Biochemist: The target is a helix-turn-helix transcriptional regulator from Dolosigranulum pigrum.

Target sequence: MSVNKYIRCYRYLFSGNITLQTLADISHLSKYYISHSFKEEIGQSPIDYLNTQRIENAKILLESTNYSITEIARFTGFSSQSFFSQRFKEFIGQSPSHYRKQHVQSTSL

Starting nanobody, numbered sequentially along the chain: QVQLQESGGGLVQPGGSLRLSCAASGTIFEISYMGWYRQAPGKERELVASINPGGTTLYAESVEGRFTISRDNVKNTLYLQMNSLKPEDTAMYYCRDLNTKSWGQGTQVTVSS

Here is the predicted structure of the unmutated complex.
Amino acid sequence: MSVNKYIRCYRYLFSGNITLQTLADISHLSKYYISHSFKEEIGQSPIDYLNTQRIENAKILLESTNYSITEIARFTGFSSQSFFSQRFKEFIGQSPSHYRKQHVQSTSL
Amino acid sequence: QVQLQESGGGLVQPGGSLRLSCAASGTIFEISYMGWYRQAPGKERELVASINPGGTTLYAESVEGRFTISRDNVKNTLYLQMNSLKPEDTAMYYCRDLNTKSWGQGTQVTVSS
């Protein structure tokens, strides 16, 4: 089965509309098979890819825009600022606000 | 390897419109976070518009209401519709795939009377 079909469905997952279980239910394929096919095509599991993309995109927006932390959380696909901040800190080692201060201050003058 | 090719730039009078295109290859466009950046002479490169895989958009204040970012996942193409152009919009415009951090080569937009 082509990974393009799964990628179309994963677009909704990355926007918060469809879970991996939902894809498995619709396709009559196991979550393992879907994850394996994605990993073969993309080089990461769907969950690892999602988390990496969300956090990396958030870093870029924190560094280069004045968007609020809440707007960045929403844009990157998190259901709340709290959850975003928790996951960001887990990945980066510091809060989104602290990360922004370090990077924005180096360019403001 | 990711390849991004911008087109649609040119010379236009103030108040005019242009539509920029960015053809993407070597990536899975449907799941990419995409952005348009611009760099005016002597200025730092700035993000002017971004779009997530689900179609949610964010804009810089300076272009909100005048620029519209969109994507065509069948053609693997990102667009920027620029209306009501001002001399201040003169810049090299770059397409960026935020997931891979890849850049296009840029397309020049010049707004002058």

Structural biologist: All structures and binding changes here are computed predictions, unconfirmed by measurement.

Biochemist: Does the binder's Y33→L variant hold the target more tightly?

Structural biologist: Seemingly not; its predicted grip loosens. In CDR1, Y33 lies against target N57 and F75 and hydrogen-bonds to the backbone of target T76. Leucine lacks the ring and hydroxyl, a plausible cause, though this design cannot be placed reliably.

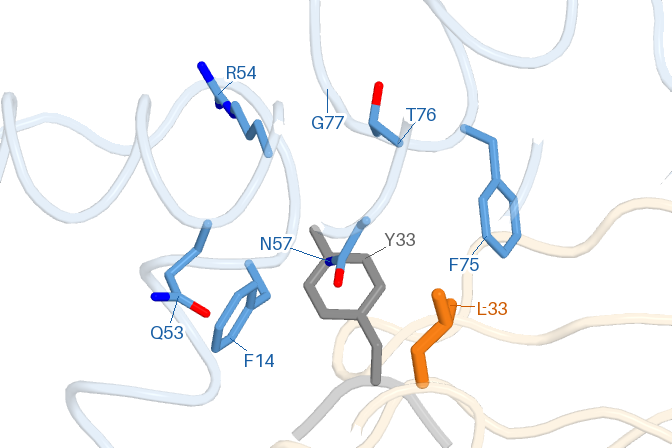
Y33→L near target N57, F75 and T76, with the old side chain gray, the new one orange and target residues blue. In every panel, a dashed line is a polar contact in that particular model; the text follows the consensus of the predictions, so the two can differ.

Biochemist: Verdict on S50→D?

Structural biologist: Predicted neutral, so serine stays. Either side chain at this CDR2 position meets target F75. The binder shifts and its N99 loses a hydrogen bond to target N57, apparently at little cost.

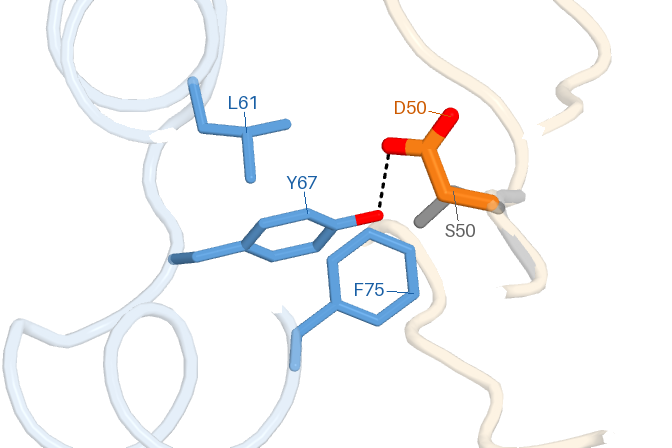
S50→D near target L61, Y67 and F75, with the old binder overlaid on the new pose.

Biochemist: Does G54→N make a better or a worse binder?

Structural biologist: A worse one, by prediction. G54 in CDR2 only grazes target R11 and S15. With asparagine the binding geometry is uncertain; a larger, polar group may fit poorly here.

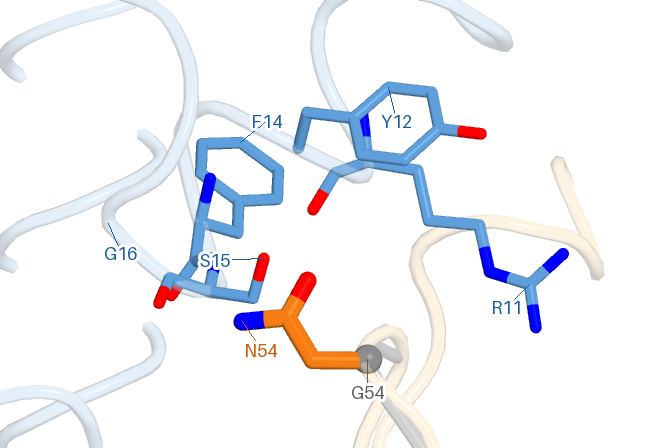
G54→N overlaid on the earlier pose, near target R11, F14 and S15.

Biochemist: With E30→D, is binding diminished?

Structural biologist: No; predicted binding is greatly enhanced, making this the best design so far. The CDR1 glutamate forms a salt bridge with target R8, whereas aspartate rests against target I7 and R11. Binder I31 also gains target Y10. The same charge on a shorter side chain may let the loop settle better against this helix.

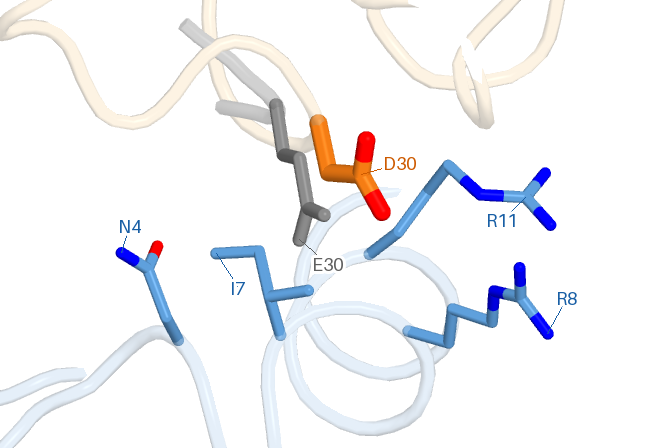
E30→D beside target I7, R8 and R11.

Biochemist: Keeping D30, does L98→Y damage the interface?

Structural biologist: Yes, binding is expected to suffer badly. This CDR3 residue trades target I60 for L61. Although binder L47 gains target Y67, binder I28 loses target I7 and I42, and binder I31 loses target Y49. The bulky ring may disturb the seating of CDR1.

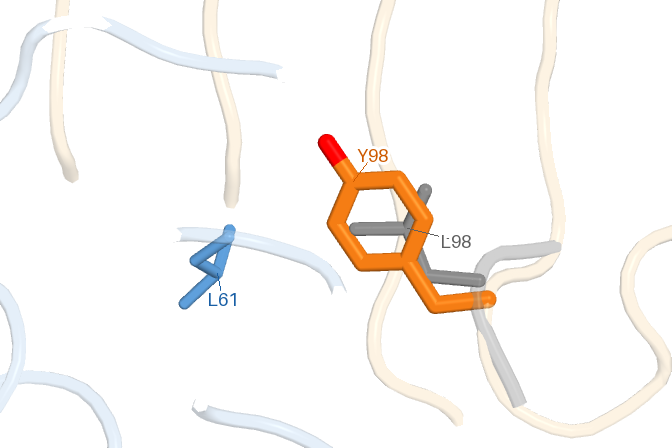
L98→Y near target L61, with the old binder overlaid on the new pose.

Biochemist: Does the G54→S variant hold on more tightly?

Structural biologist: Seemingly not; its modelled grip loosens. Serine makes fuller contact with target S15, and binder K101 reaches target I60, but binder Y59 and A60 lose their backbone hydrogen bonds to target Y67. Even a small polar group seems unwelcome here.

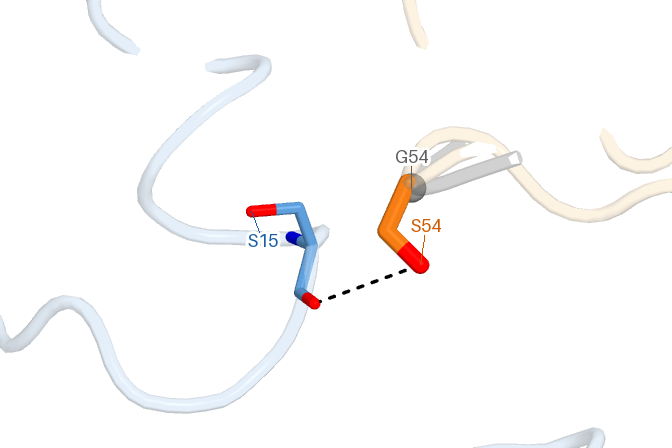
G54→S beside target S15.

Biochemist: Verdict on L98→V?

Structural biologist: Strongly detrimental in the prediction. Valine meets the target's polar E56 and N57 instead of its hydrophobic I60, probably a poorer match. Despite new contacts elsewhere, binder Y33 loses target F75, and hydrogen bonds to target Y67 and N57 disappear.

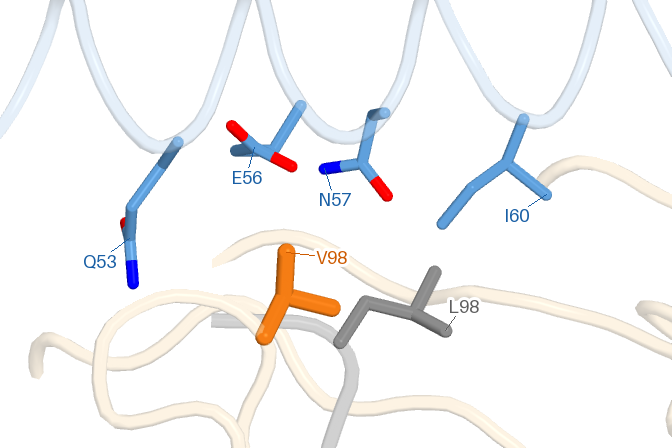
L98→V near target E56, N57 and I60.

Biochemist: Does L58→G give a better or a worse binder?

Structural biologist: A far worse one, as computed. L58 in CDR2 nestles against the rings of target Y67 and F75, while glycine merely brushes target I60. The binder shifts, and its Y33 loses target F75 and T76, hydrogen bond included. Leucine probably braces this whole patch.

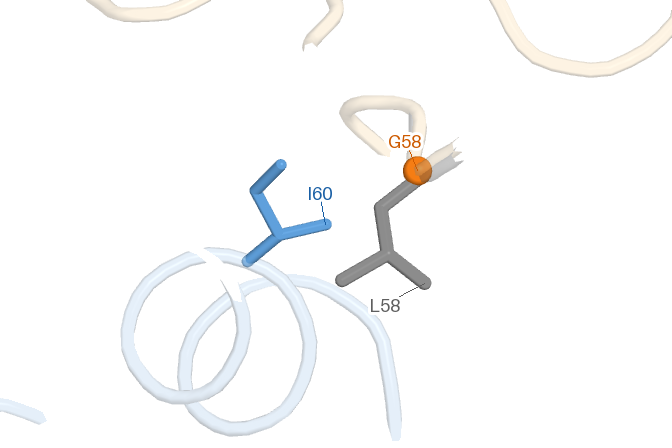
L58→G near target I60, with the old binder overlaid on the new pose.

Biochemist: With G54→A, is binding diminished?

Structural biologist: No; it is predicted to improve, so A54 joins D30 in the best design so far. Where glycine skims target S15, alanine sits against target F14. Binder D30 gains a salt bridge with target R8, and binder I31 reaches target I42, although a hydrogen bond to target Y67 and a salt bridge to target E56 go. A methyl group may offer nonpolar contact without the hydrogen-bonding needs of serine or asparagine.

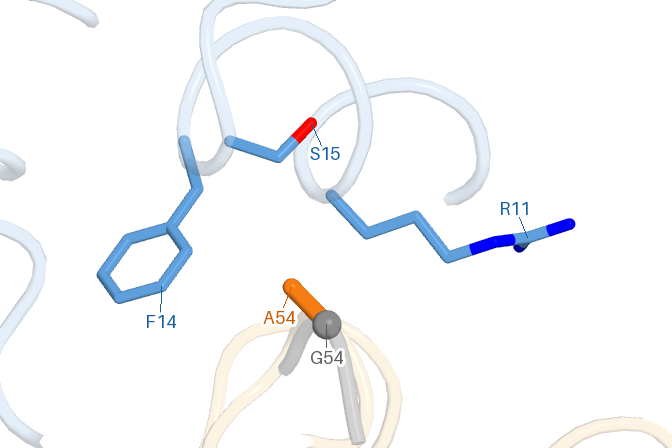
G54→A beside target R11, F14 and S15.

Biochemist: On that design, does L58→M damage the interface?

Structural biologist: Yes, predicted binding suffers greatly. Both side chains touch target Y67, E71 and F75, so the local contacts don't explain it. Elsewhere, binder I28, I31 and L47 lose target I7, I42 and T65, respectively. Flexible methionine may brace the binder less well than branched leucine.

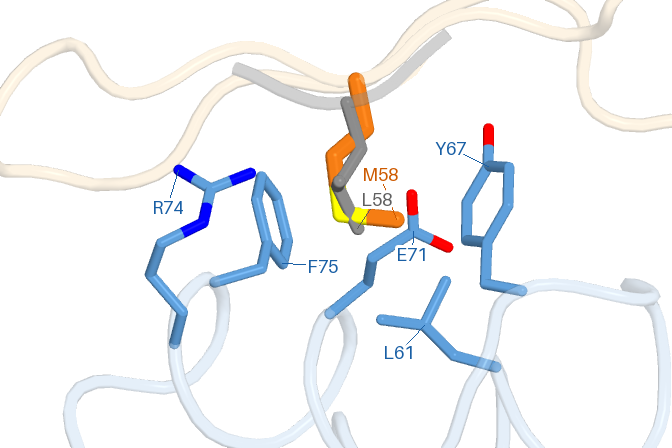
L58→M near target Y67, E71 and F75.

Biochemist: Does the R96→F variant hold on more tightly?

Structural biologist: Seemingly not; its computed grip loosens sharply. R96 in CDR3 hardly reaches target I60, while phenylalanine presses against it. Other contacts form too, but binder I28 and I31 both lose target I42, and binder A60 loses its hydrogen bond to target Y67. Those losses may outweigh the gains.

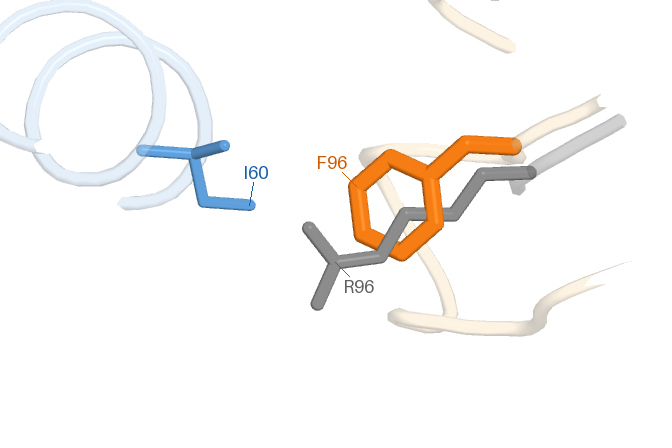
R96→F beside target I60.

Biochemist: Verdict on P53→K?

Structural biologist: Predicted to be highly detrimental. P53 in CDR2 leans on target F14, and the lysine design yields no trustworthy arrangement. Rigid, nonpolar proline probably shapes the loop and suits that ring better than a long, charged chain.

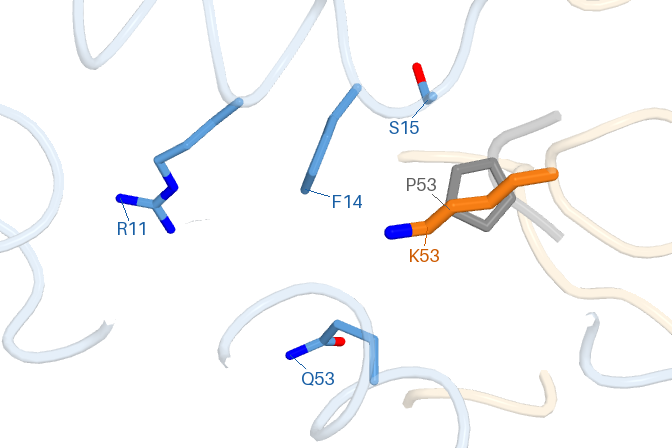
P53→K near target R11, F14, S15 and Q53.

Biochemist: Does R96→S make a better or a worse binder?

Structural biologist: A much worse one, by prediction. Arginine's faint touch on target I60 gives way to no stable contact. Binder I31 loses target I42, and binder N99 loses its hydrogen bond to target Y49. Since phenylalanine also fares poorly, arginine may contribute through charge or loop support; its direct contacts don't explain its importance.

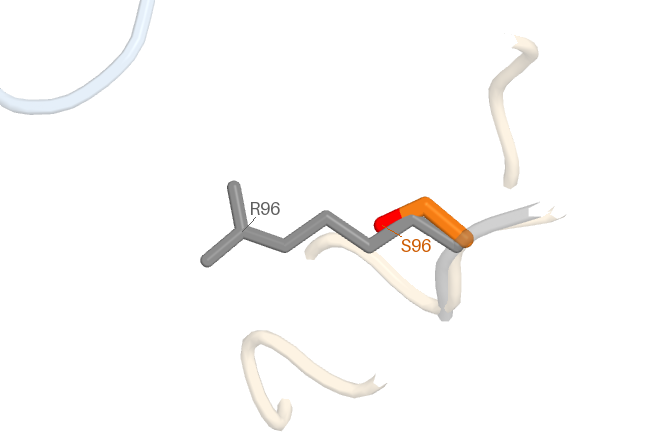
R96→S with the old binder overlaid on the new pose and no target residue close enough to draw.

Biochemist: With Y59→L, is binding diminished?

Structural biologist: No, modelled binding is about the same, and tyrosine stays. This CDR2 position goes from grazing target Y67 to hydrogen-bonding with it through the binder's backbone, which suggests the side chain matters little.

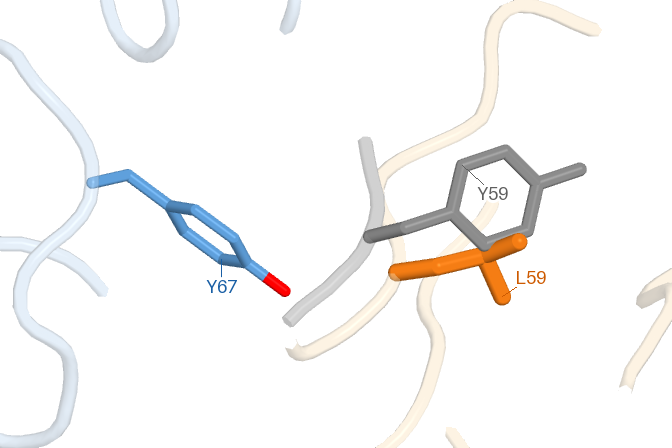
Y59→L beside target Y67.

Biochemist: Does S50→W damage the interface?

Structural biologist: Yes, binding is expected to suffer severely. Tryptophan keeps serine's contact with target F75, adds target L61 and hydrogen-bonds to target N57. However, binder Y33 loses its packing against target F75 and T76, so the large ring may crowd out a more valuable neighbour.

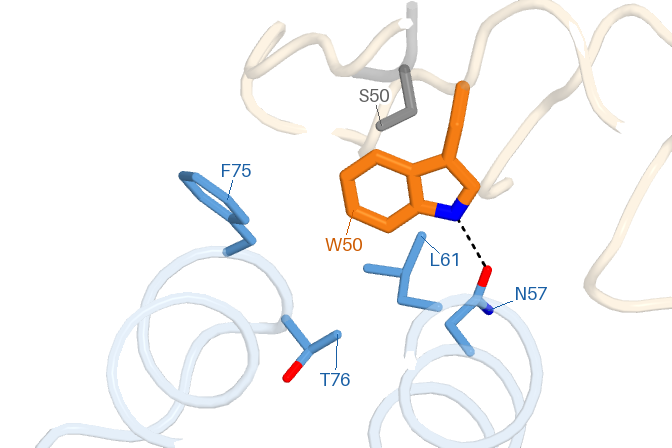
S50→W near target N57, L61, F75 and T76.

Biochemist: Does the I28→L variant hold on more tightly?

Structural biologist: Seemingly yes; predicted binding improves, and the mutation is kept. This CDR1 residue retains target I7 and I42 and adds V3. Binder D30 swaps its salt bridge with target R8 for contact with target I7 and R11, binder I31 trades target I42 for R11, and binder P53 loses target F14. Branching farther from the backbone may fit this hydrophobic patch better.

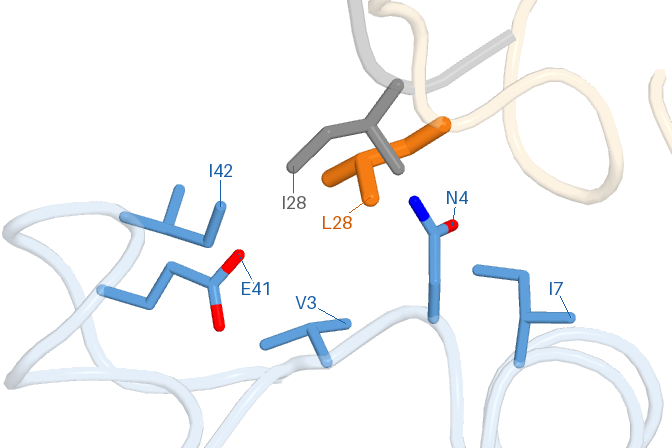
I28→L beside target V3, I7 and I42.

Biochemist: Which design is best overall?

Structural biologist: I28→L + E30→D + G54→A, predicted to bind far better than the start, with a confidently modelled interface.

Final sequence: QVQLQESGGGLVQPGGSLRLSCAASGTLFDISYMGWYRQAPGKERELVASINPAGTTLYAESVEGRFTISRDNVKNTLYLQMNSLKPEDTAMYYCRDLNTKSWGQGTQVTVSS

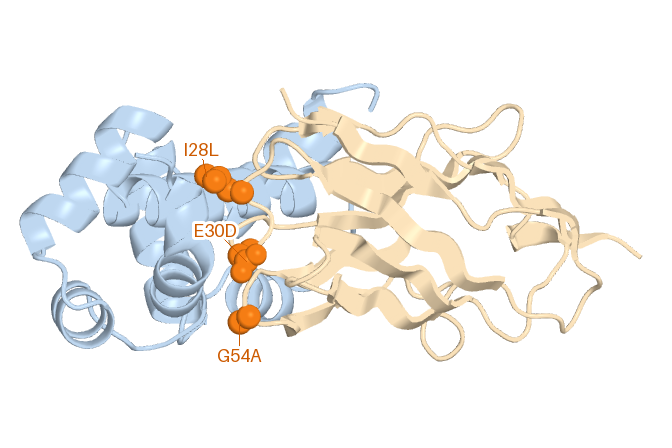
The final complex, with the target pale blue, the binder pale orange and the side chains of I28→L + E30→D + G54→A as orange spheres.

Biochemist: What does this target want from a binder?

Structural biologist: The predictions favor closely fitted nonpolar side chains on two patches. On one, binder L28 and I31 cover target V3, I7, Y10, F14, F38, I42 and Y49, with the short acidic D30 alongside. On the other, binder Y33, S50, N52, T56 and L58 surround target F75, with tyrosine preferred at 33 and leucine at 58. Hydrogen bonds complete the fit: binder Y33 and N52 to the target backbone, binder N99 to target Y49 and N57, and the backbone of binder Y59 and A60 to target Y67.

Within the binder, they also favor a small nonpolar alanine at 54 and keeping P53, R96 and L98, even though those three are not prominent final contacts. They disfavor polar side chains at 54, tryptophan's bulk at 50, and glycine or methionine at 58. An added local contact is no guarantee of better predicted binding, especially when it unseats CDR1.